Engineer: The target is a phosphatase from unclassified Caldilineaceae: MDIKELAAGNGTIGVTTCPGILATPGDTRSPADRLVADLQNLLDWGTTALVTLLEDVEFEILNVQDLGSTAMAVGMTWIHLPIADHTVPGEWFENLWPPYSTVLCGMLVEGKKVTIHSRSGYERNGMVAARLLIEAGLSADEALAQARTLAADILLDEVRVNWVLKGQSHA

The starting binder is a nanobody: QVQLVESGGGLVQAGDSLRLSCAASGRLDDILFMGWFRQAPGKERERVASIILSSDSTDYADSVKGRFTISRDNAKRTLYLQMNTLKPEDTAVYYCAAFDNTFRPYWGQGTQVTVSS

Here is the predicted structure of the unmutated complex.
């Protein structure tokens, strides 16, 4: 599977689409075997923590209900931080995010790799990756520039950019 | 399965101190951090203090910095909130919370703290 890399000081943020949802041409594996293989590829790349941004309903829609348990069984720390697909997180998320960010930044400072995924695009995972880069010590300009390399035309809207910039006051 | 039970709330005067306790039971293996939250009448629940279990790193809301201290005792599986120099605006129900890897907290039932002027 394709893993895009962002430099986070000593560590690395990997950014990818949902494990297990894409079959390559000629792929005869079951959906479950594909999920295990994709998660093993993330582990082999060096993922210490896998951050899943899917909402609860998306696990059923994508048929990846075993994603978290499978990630842990192959040896990754699994963290589920649900983000709605067409908006930015609200105040409830902001109340809880600082301790989760501190855990993830601690891994990055130690030179570990944190992988963030959403469904099939790069808007949610890119937004969270940019915010985490800021909280890990990058300037806002550098964090946005890195995250914008993930796909064409992401993180251009004011609402998502302003949410990313909140990382400057939580760093 | 984590269960949290708060105690130590009460009615106090402004300027007093109070210590809240939270007894934790069940499996803490997947808990990333614990914290104290509070909810005043007509307001949203807000974070007061948190502690990262792997490092004991602490964080405080600006409104309580310098007055409140979060700590824990691993042997007793207990989280504490020492509240000094209490003000009427600290009046709220205080909740202990534990947060696992799924962004959904385990909550205690809450303990009332009332600070009269």

Where do they meet?

Analyst: Along the target's strand T77 to H80, the loop after it, and a helical stretch from W92 to V103. Numbering is sequential along each chain, not by an antibody scheme. All structures and outcomes here are computed rather than measured.

Engineer: The first step changes D to G at position 30 in CDR1 and N to Y at position 101 in CDR3. What happens?

Analyst: Predicted affinity rises sharply, and this becomes the parent sequence. Binder Y101 trades asparagine's hydrogen bond to the target's W78 backbone for packing against T77 and I79, keeping its backbone pairing with H80. The ring plausibly covers that strand better. Position 30 makes no lasting contact either way, but may still contribute.

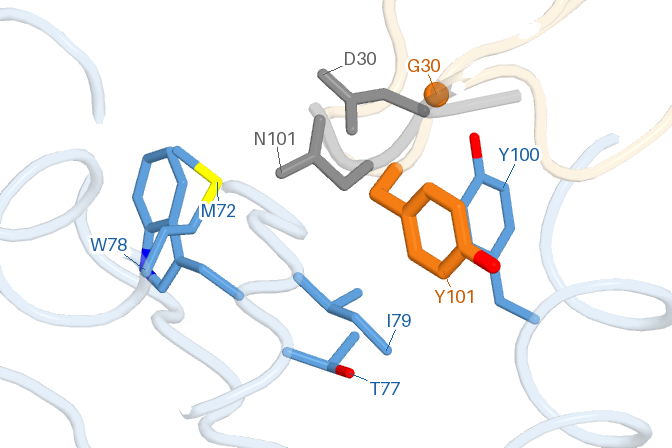
N to Y at position 101 and D to G at position 30, old side chains gray and new orange, with target T77, W78 and I79 blue. Each close-up shows one of several predicted models, with close polar atoms joined by dashes; the text goes by what most predictions agree on, which may be fewer bonds.

Engineer: And L to P at position 32, with D to E at position 59 in CDR2?

Analyst: That scores far below the parent sequence. Binder L32 lies against target P99, Y100 and V103, whereas proline only grazes V103. Binder E59 gains a hydrogen bond to target T102, apparently too little to replace that nonpolar contact.

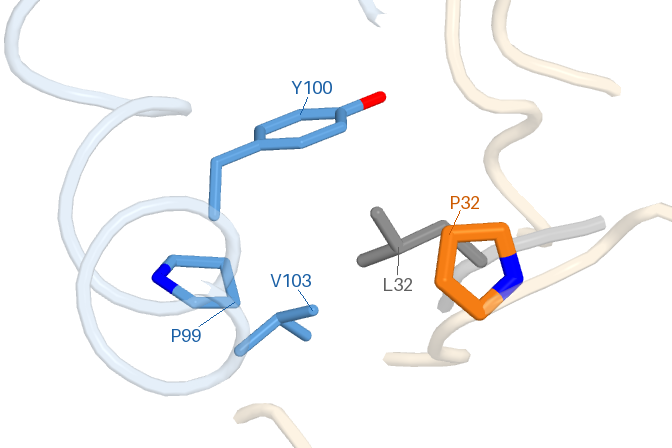
L to P at position 32, beside target P99, Y100 and V103.

Engineer: Y to D at position 101 and F to L at position 103, both in CDR3?

Analyst: The modelled interaction gets much weaker, with no reliable placement of the binder. Its F103 normally rests among target L81, P82, F93, L96 and Y100, so removing both rings probably costs considerable hydrophobic contact.

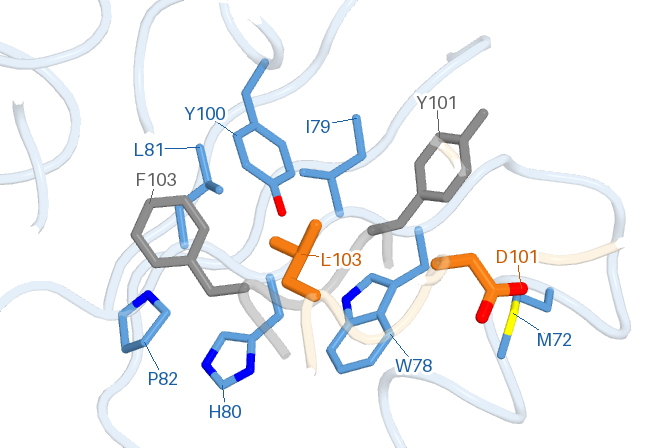
Y to D at position 101 and F to L at position 103, overlaid on the parent pose near target I79, L81 and Y100.

Engineer: What about I to T at position 52 in CDR2, with Y to N at position 101?

Analyst: It ranks far lower. Binder I52 meets target P99, T102 and V103; the smaller, polar threonine merely brushes the last two. Binder N101 recovers its bond to target W78 but gives up tyrosine's packing. Either loss could matter.

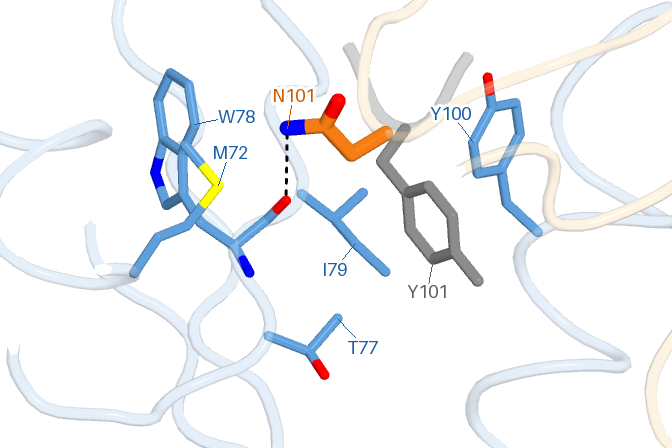
Y to N at position 101, beside target T77, W78 and I79.

Engineer: F to E at position 33 in CDR1, and F to V at position 103?

Analyst: Predicted affinity falls steeply, and the pose is uncertain. Binder F33 covers target P99 and Y100, a surface that probably suits a carboxylate poorly, while valine offers less reach at binder position 103.

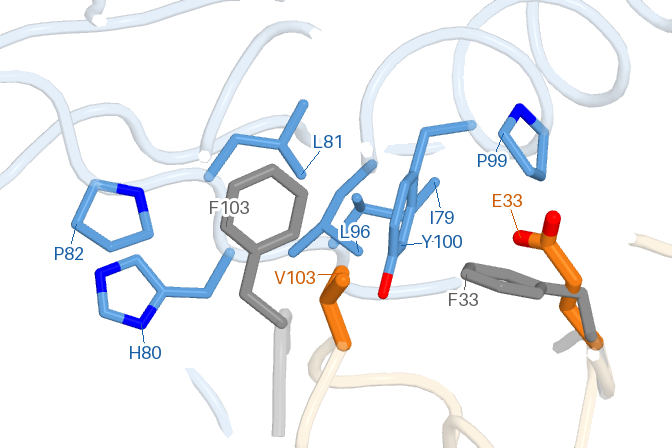
F to E at position 33 and F to V at position 103, overlaid on the parent pose near target L96, P99 and Y100.

Engineer: L to D at position 32, with F to L at position 103?

Analyst: This scores far below the parent sequence, without a trustworthy pose. Aspartate brings charge where leucine touches target P99, Y100 and V103, a likely penalty, though inseparable from the other substitution.

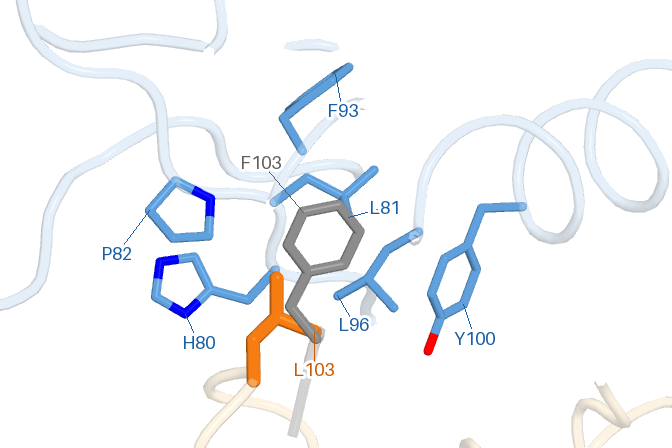
F to L at position 103, among target L81, F93, L96 and Y100.

Engineer: S to E at position 57 in CDR2, and T to S at position 102 in CDR3?

Analyst: The modelled interaction gets stronger, and both substitutions carry forward. Binder E57 settles against target T102, which serine hardly reaches. Binder S102 eases away from target W78 and H80. The longer reach at 57 may explain the gain, but neither change is isolated.

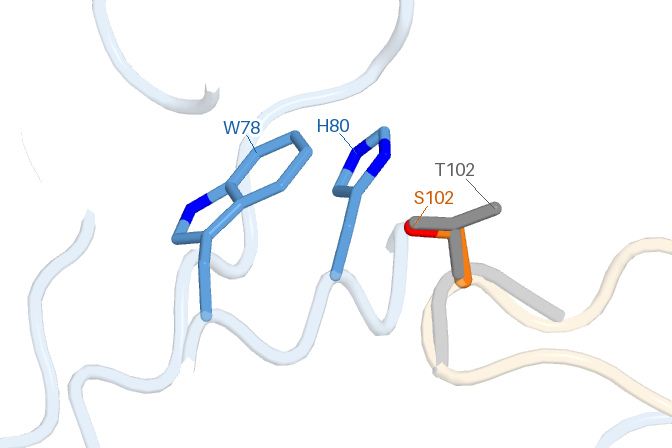
T to S at position 102, beside target W78 and H80.

Engineer: Within CDR3, F to L at position 99 and S to N at position 102?

Analyst: The variant ranks much lower. Binder position 99 leaves target W92 and L96 for Y100, and binder N102 hydrogen-bonds to target H80. The pose shifts, and binder L32 exchanges target P99, Y100 and V103 for I79. The lost ring may help seat the binder against the helix.

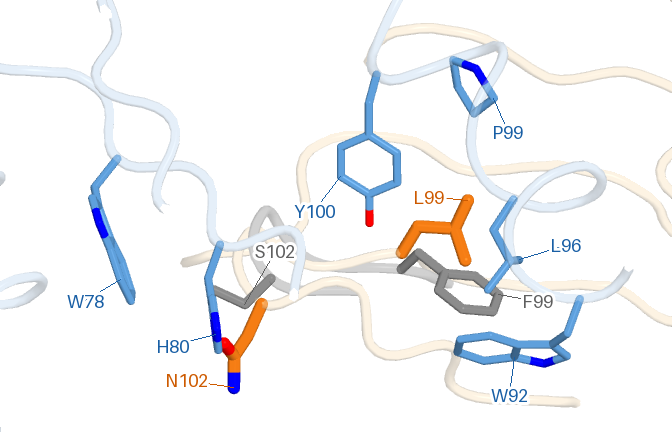
F to L at position 99 and S to N at position 102, with target H80, W92, L96 and Y100.

Engineer: F to L at position 33, plus F to N at position 103?

Analyst: Predicted affinity falls a long way, and no dependable pose emerges. A polar amide probably suits the hydrophobic patch around target L81, F93 and L96 poorly, and leucine may cover target P99 and Y100 less well.

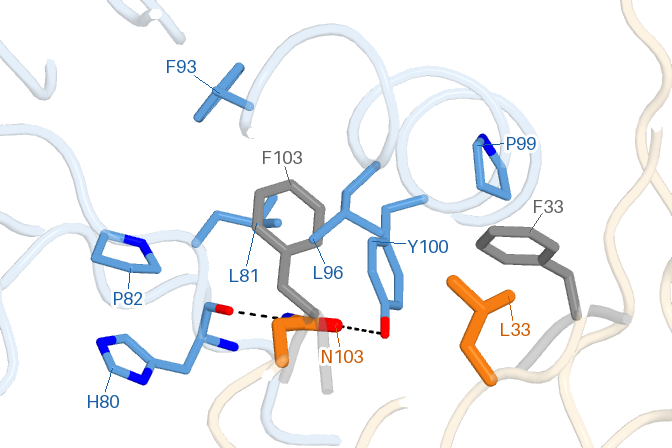
F to L at position 33 and F to N at position 103, with target L81, F93, P99 and Y100.

Engineer: How about F to W at position 33 and S to P at position 102?

Analyst: The modelled interaction gets far weaker. Tryptophan adds target L96 to its contacts, and proline meets target M72 instead of skimming W78 and H80. However, binder L32, F99 and Y101 lose target P99, W92 and I79, respectively. Extra bulk or a stiffer loop may unsettle the neighbors.

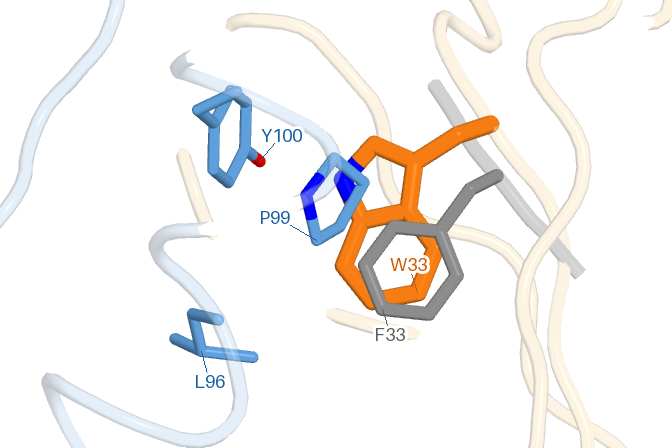
F to W at position 33, beside target L96, P99 and Y100.

Engineer: Y to H at position 101, with F to K at position 103?

Analyst: It ranks lower. Histidine touches target W78 instead of T77 and I79, and the backbone pairing with H80 disappears. Lysine finds no stable partner, consistent with a charge avoiding the hydrophobic patch that phenylalanine occupies.

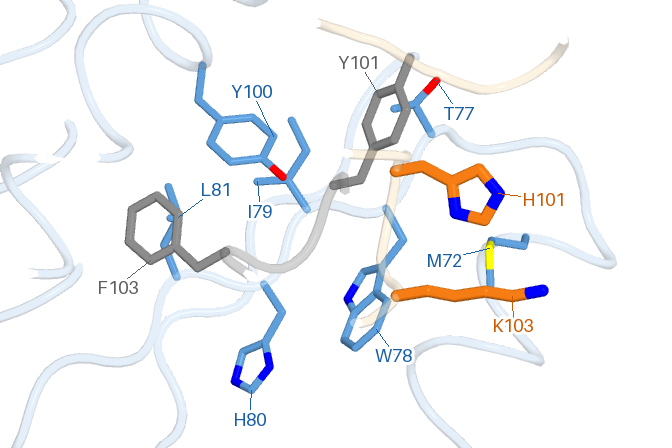
Y to H at position 101 and F to K at position 103, with target W78, I79, H80 and L81.

Engineer: Y to L at position 101 and F to L at position 103?

Analyst: That scores far below the parent sequence. Binder L101 keeps target I79 and H80 but loses T77; binder L103 swaps target F93 for P82. These modest changes don't fully explain the drop, but suggest that hydrophobicity alone is insufficient.

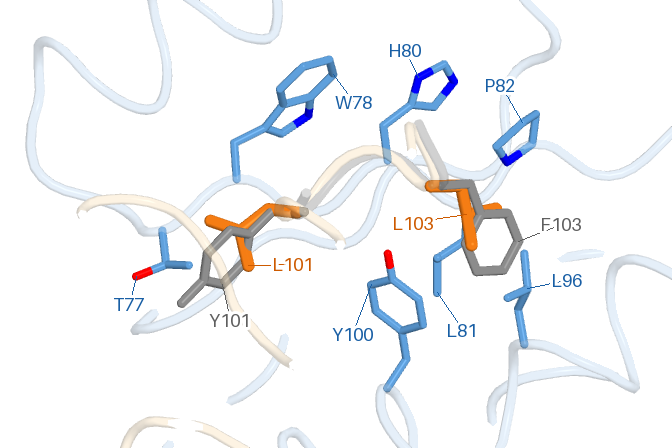
Y to L at position 101 and F to L at position 103, with target T77, H80, P82 and L96.

Engineer: F to K at position 33, with F to L at position 103?

Analyst: Predicted affinity falls sharply, leaving the binder's placement unresolved. Charge beside target P99 and Y100 is a plausible cost, as is losing the ring that reaches target F93.

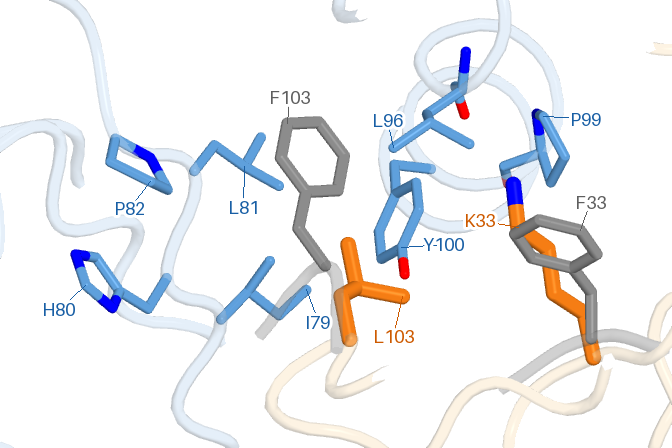
F to K at position 33 and F to L at position 103, overlaid on the parent pose near target L96, P99 and Y100.

Engineer: E to K at position 57 and F to M at position 103?

Analyst: This step ranks higher and becomes the parent sequence. Binder K57 still leans on target T102, suggesting that length matters more than charge sign for that contact. Binder M103 keeps target L81, F93, L96 and Y100, and its backbone regains a hydrogen bond to Y100. Flexible methionine may fit where branched leucine cannot, though either substitution could supply the gain.

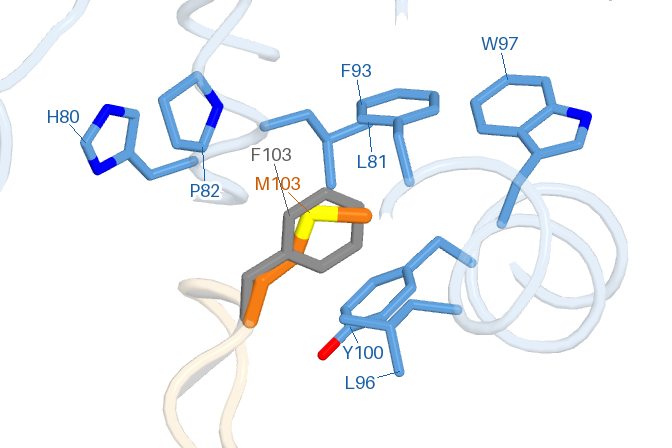
F to M at position 103, among target L81, F93, L96 and Y100.

Engineer: F to Y at position 33 and D to Y at position 59?

Analyst: The modelled interaction gets much weaker. Binder Y33 keeps its packing and hydrogen-bonds to the target's L96 backbone. Binder Y59 covers target P98, P99 and T102 and hydrogen-bonds to the last, where aspartate only grazes P98. Binder R47 loses a backbone bond to target N95, and binder F99 loses target W92, but the contacts don't clearly explain so large a fall.

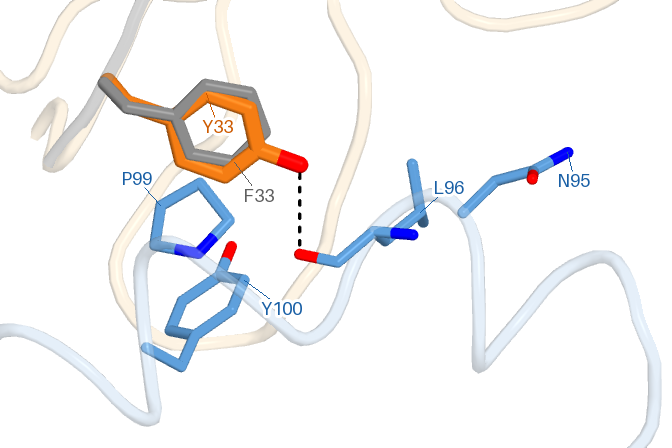
F to Y at position 33, beside target N95, L96, P99 and Y100.

Engineer: Which design ranks highest overall?

Analyst: The one carrying G30, K57, Y101, S102 and M103, which scores far above the start and has a confidently predicted interface: QVQLVESGGGLVQAGDSLRLSCAASGRLDGILFMGWFRQAPGKERERVASIILSSDKTDYADSVKGRFTISRDNAKRTLYLQMNTLKPEDTAVYYCAAFDYSMRPYWGQGTQVTVSS

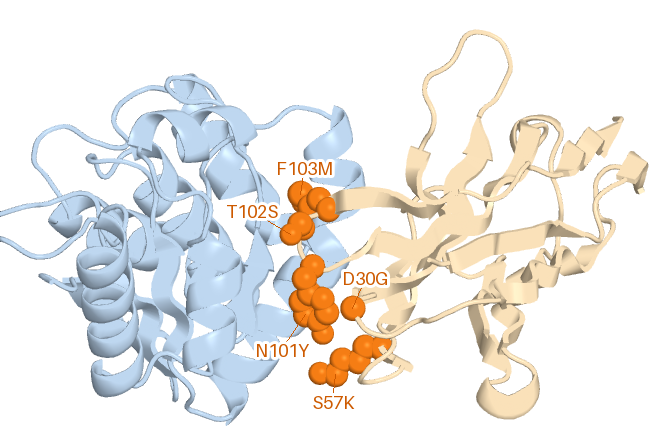
The final complex, target pale blue and binder pale orange, with side chains that differ from the start as orange spheres.

Engineer: So what does this target want from a binder?

Analyst: The predictions favor closely fitted nonpolar packing, although paired substitutions leave individual preferences as inferences. Along the target strand, they favor tyrosine at binder position 101, with its backbone paired to target H80. At binder position 103, they favor methionine or phenylalanine, reaching target F93.

Over target P99 to V103, they favor aliphatic L32 and I52, a plain ring at F33, and a long side chain at 57 on the binder. Binder F99 and framework F37 and W107 cover target W92, while framework R47 hydrogen-bonds to target N95. Small serine suits binder position 102.

They disfavor charge at binder positions 32, 33, 101 and 103, short branched residues at 103, larger rings at 33, and new hydrogen bonds gained at the expense of existing packing.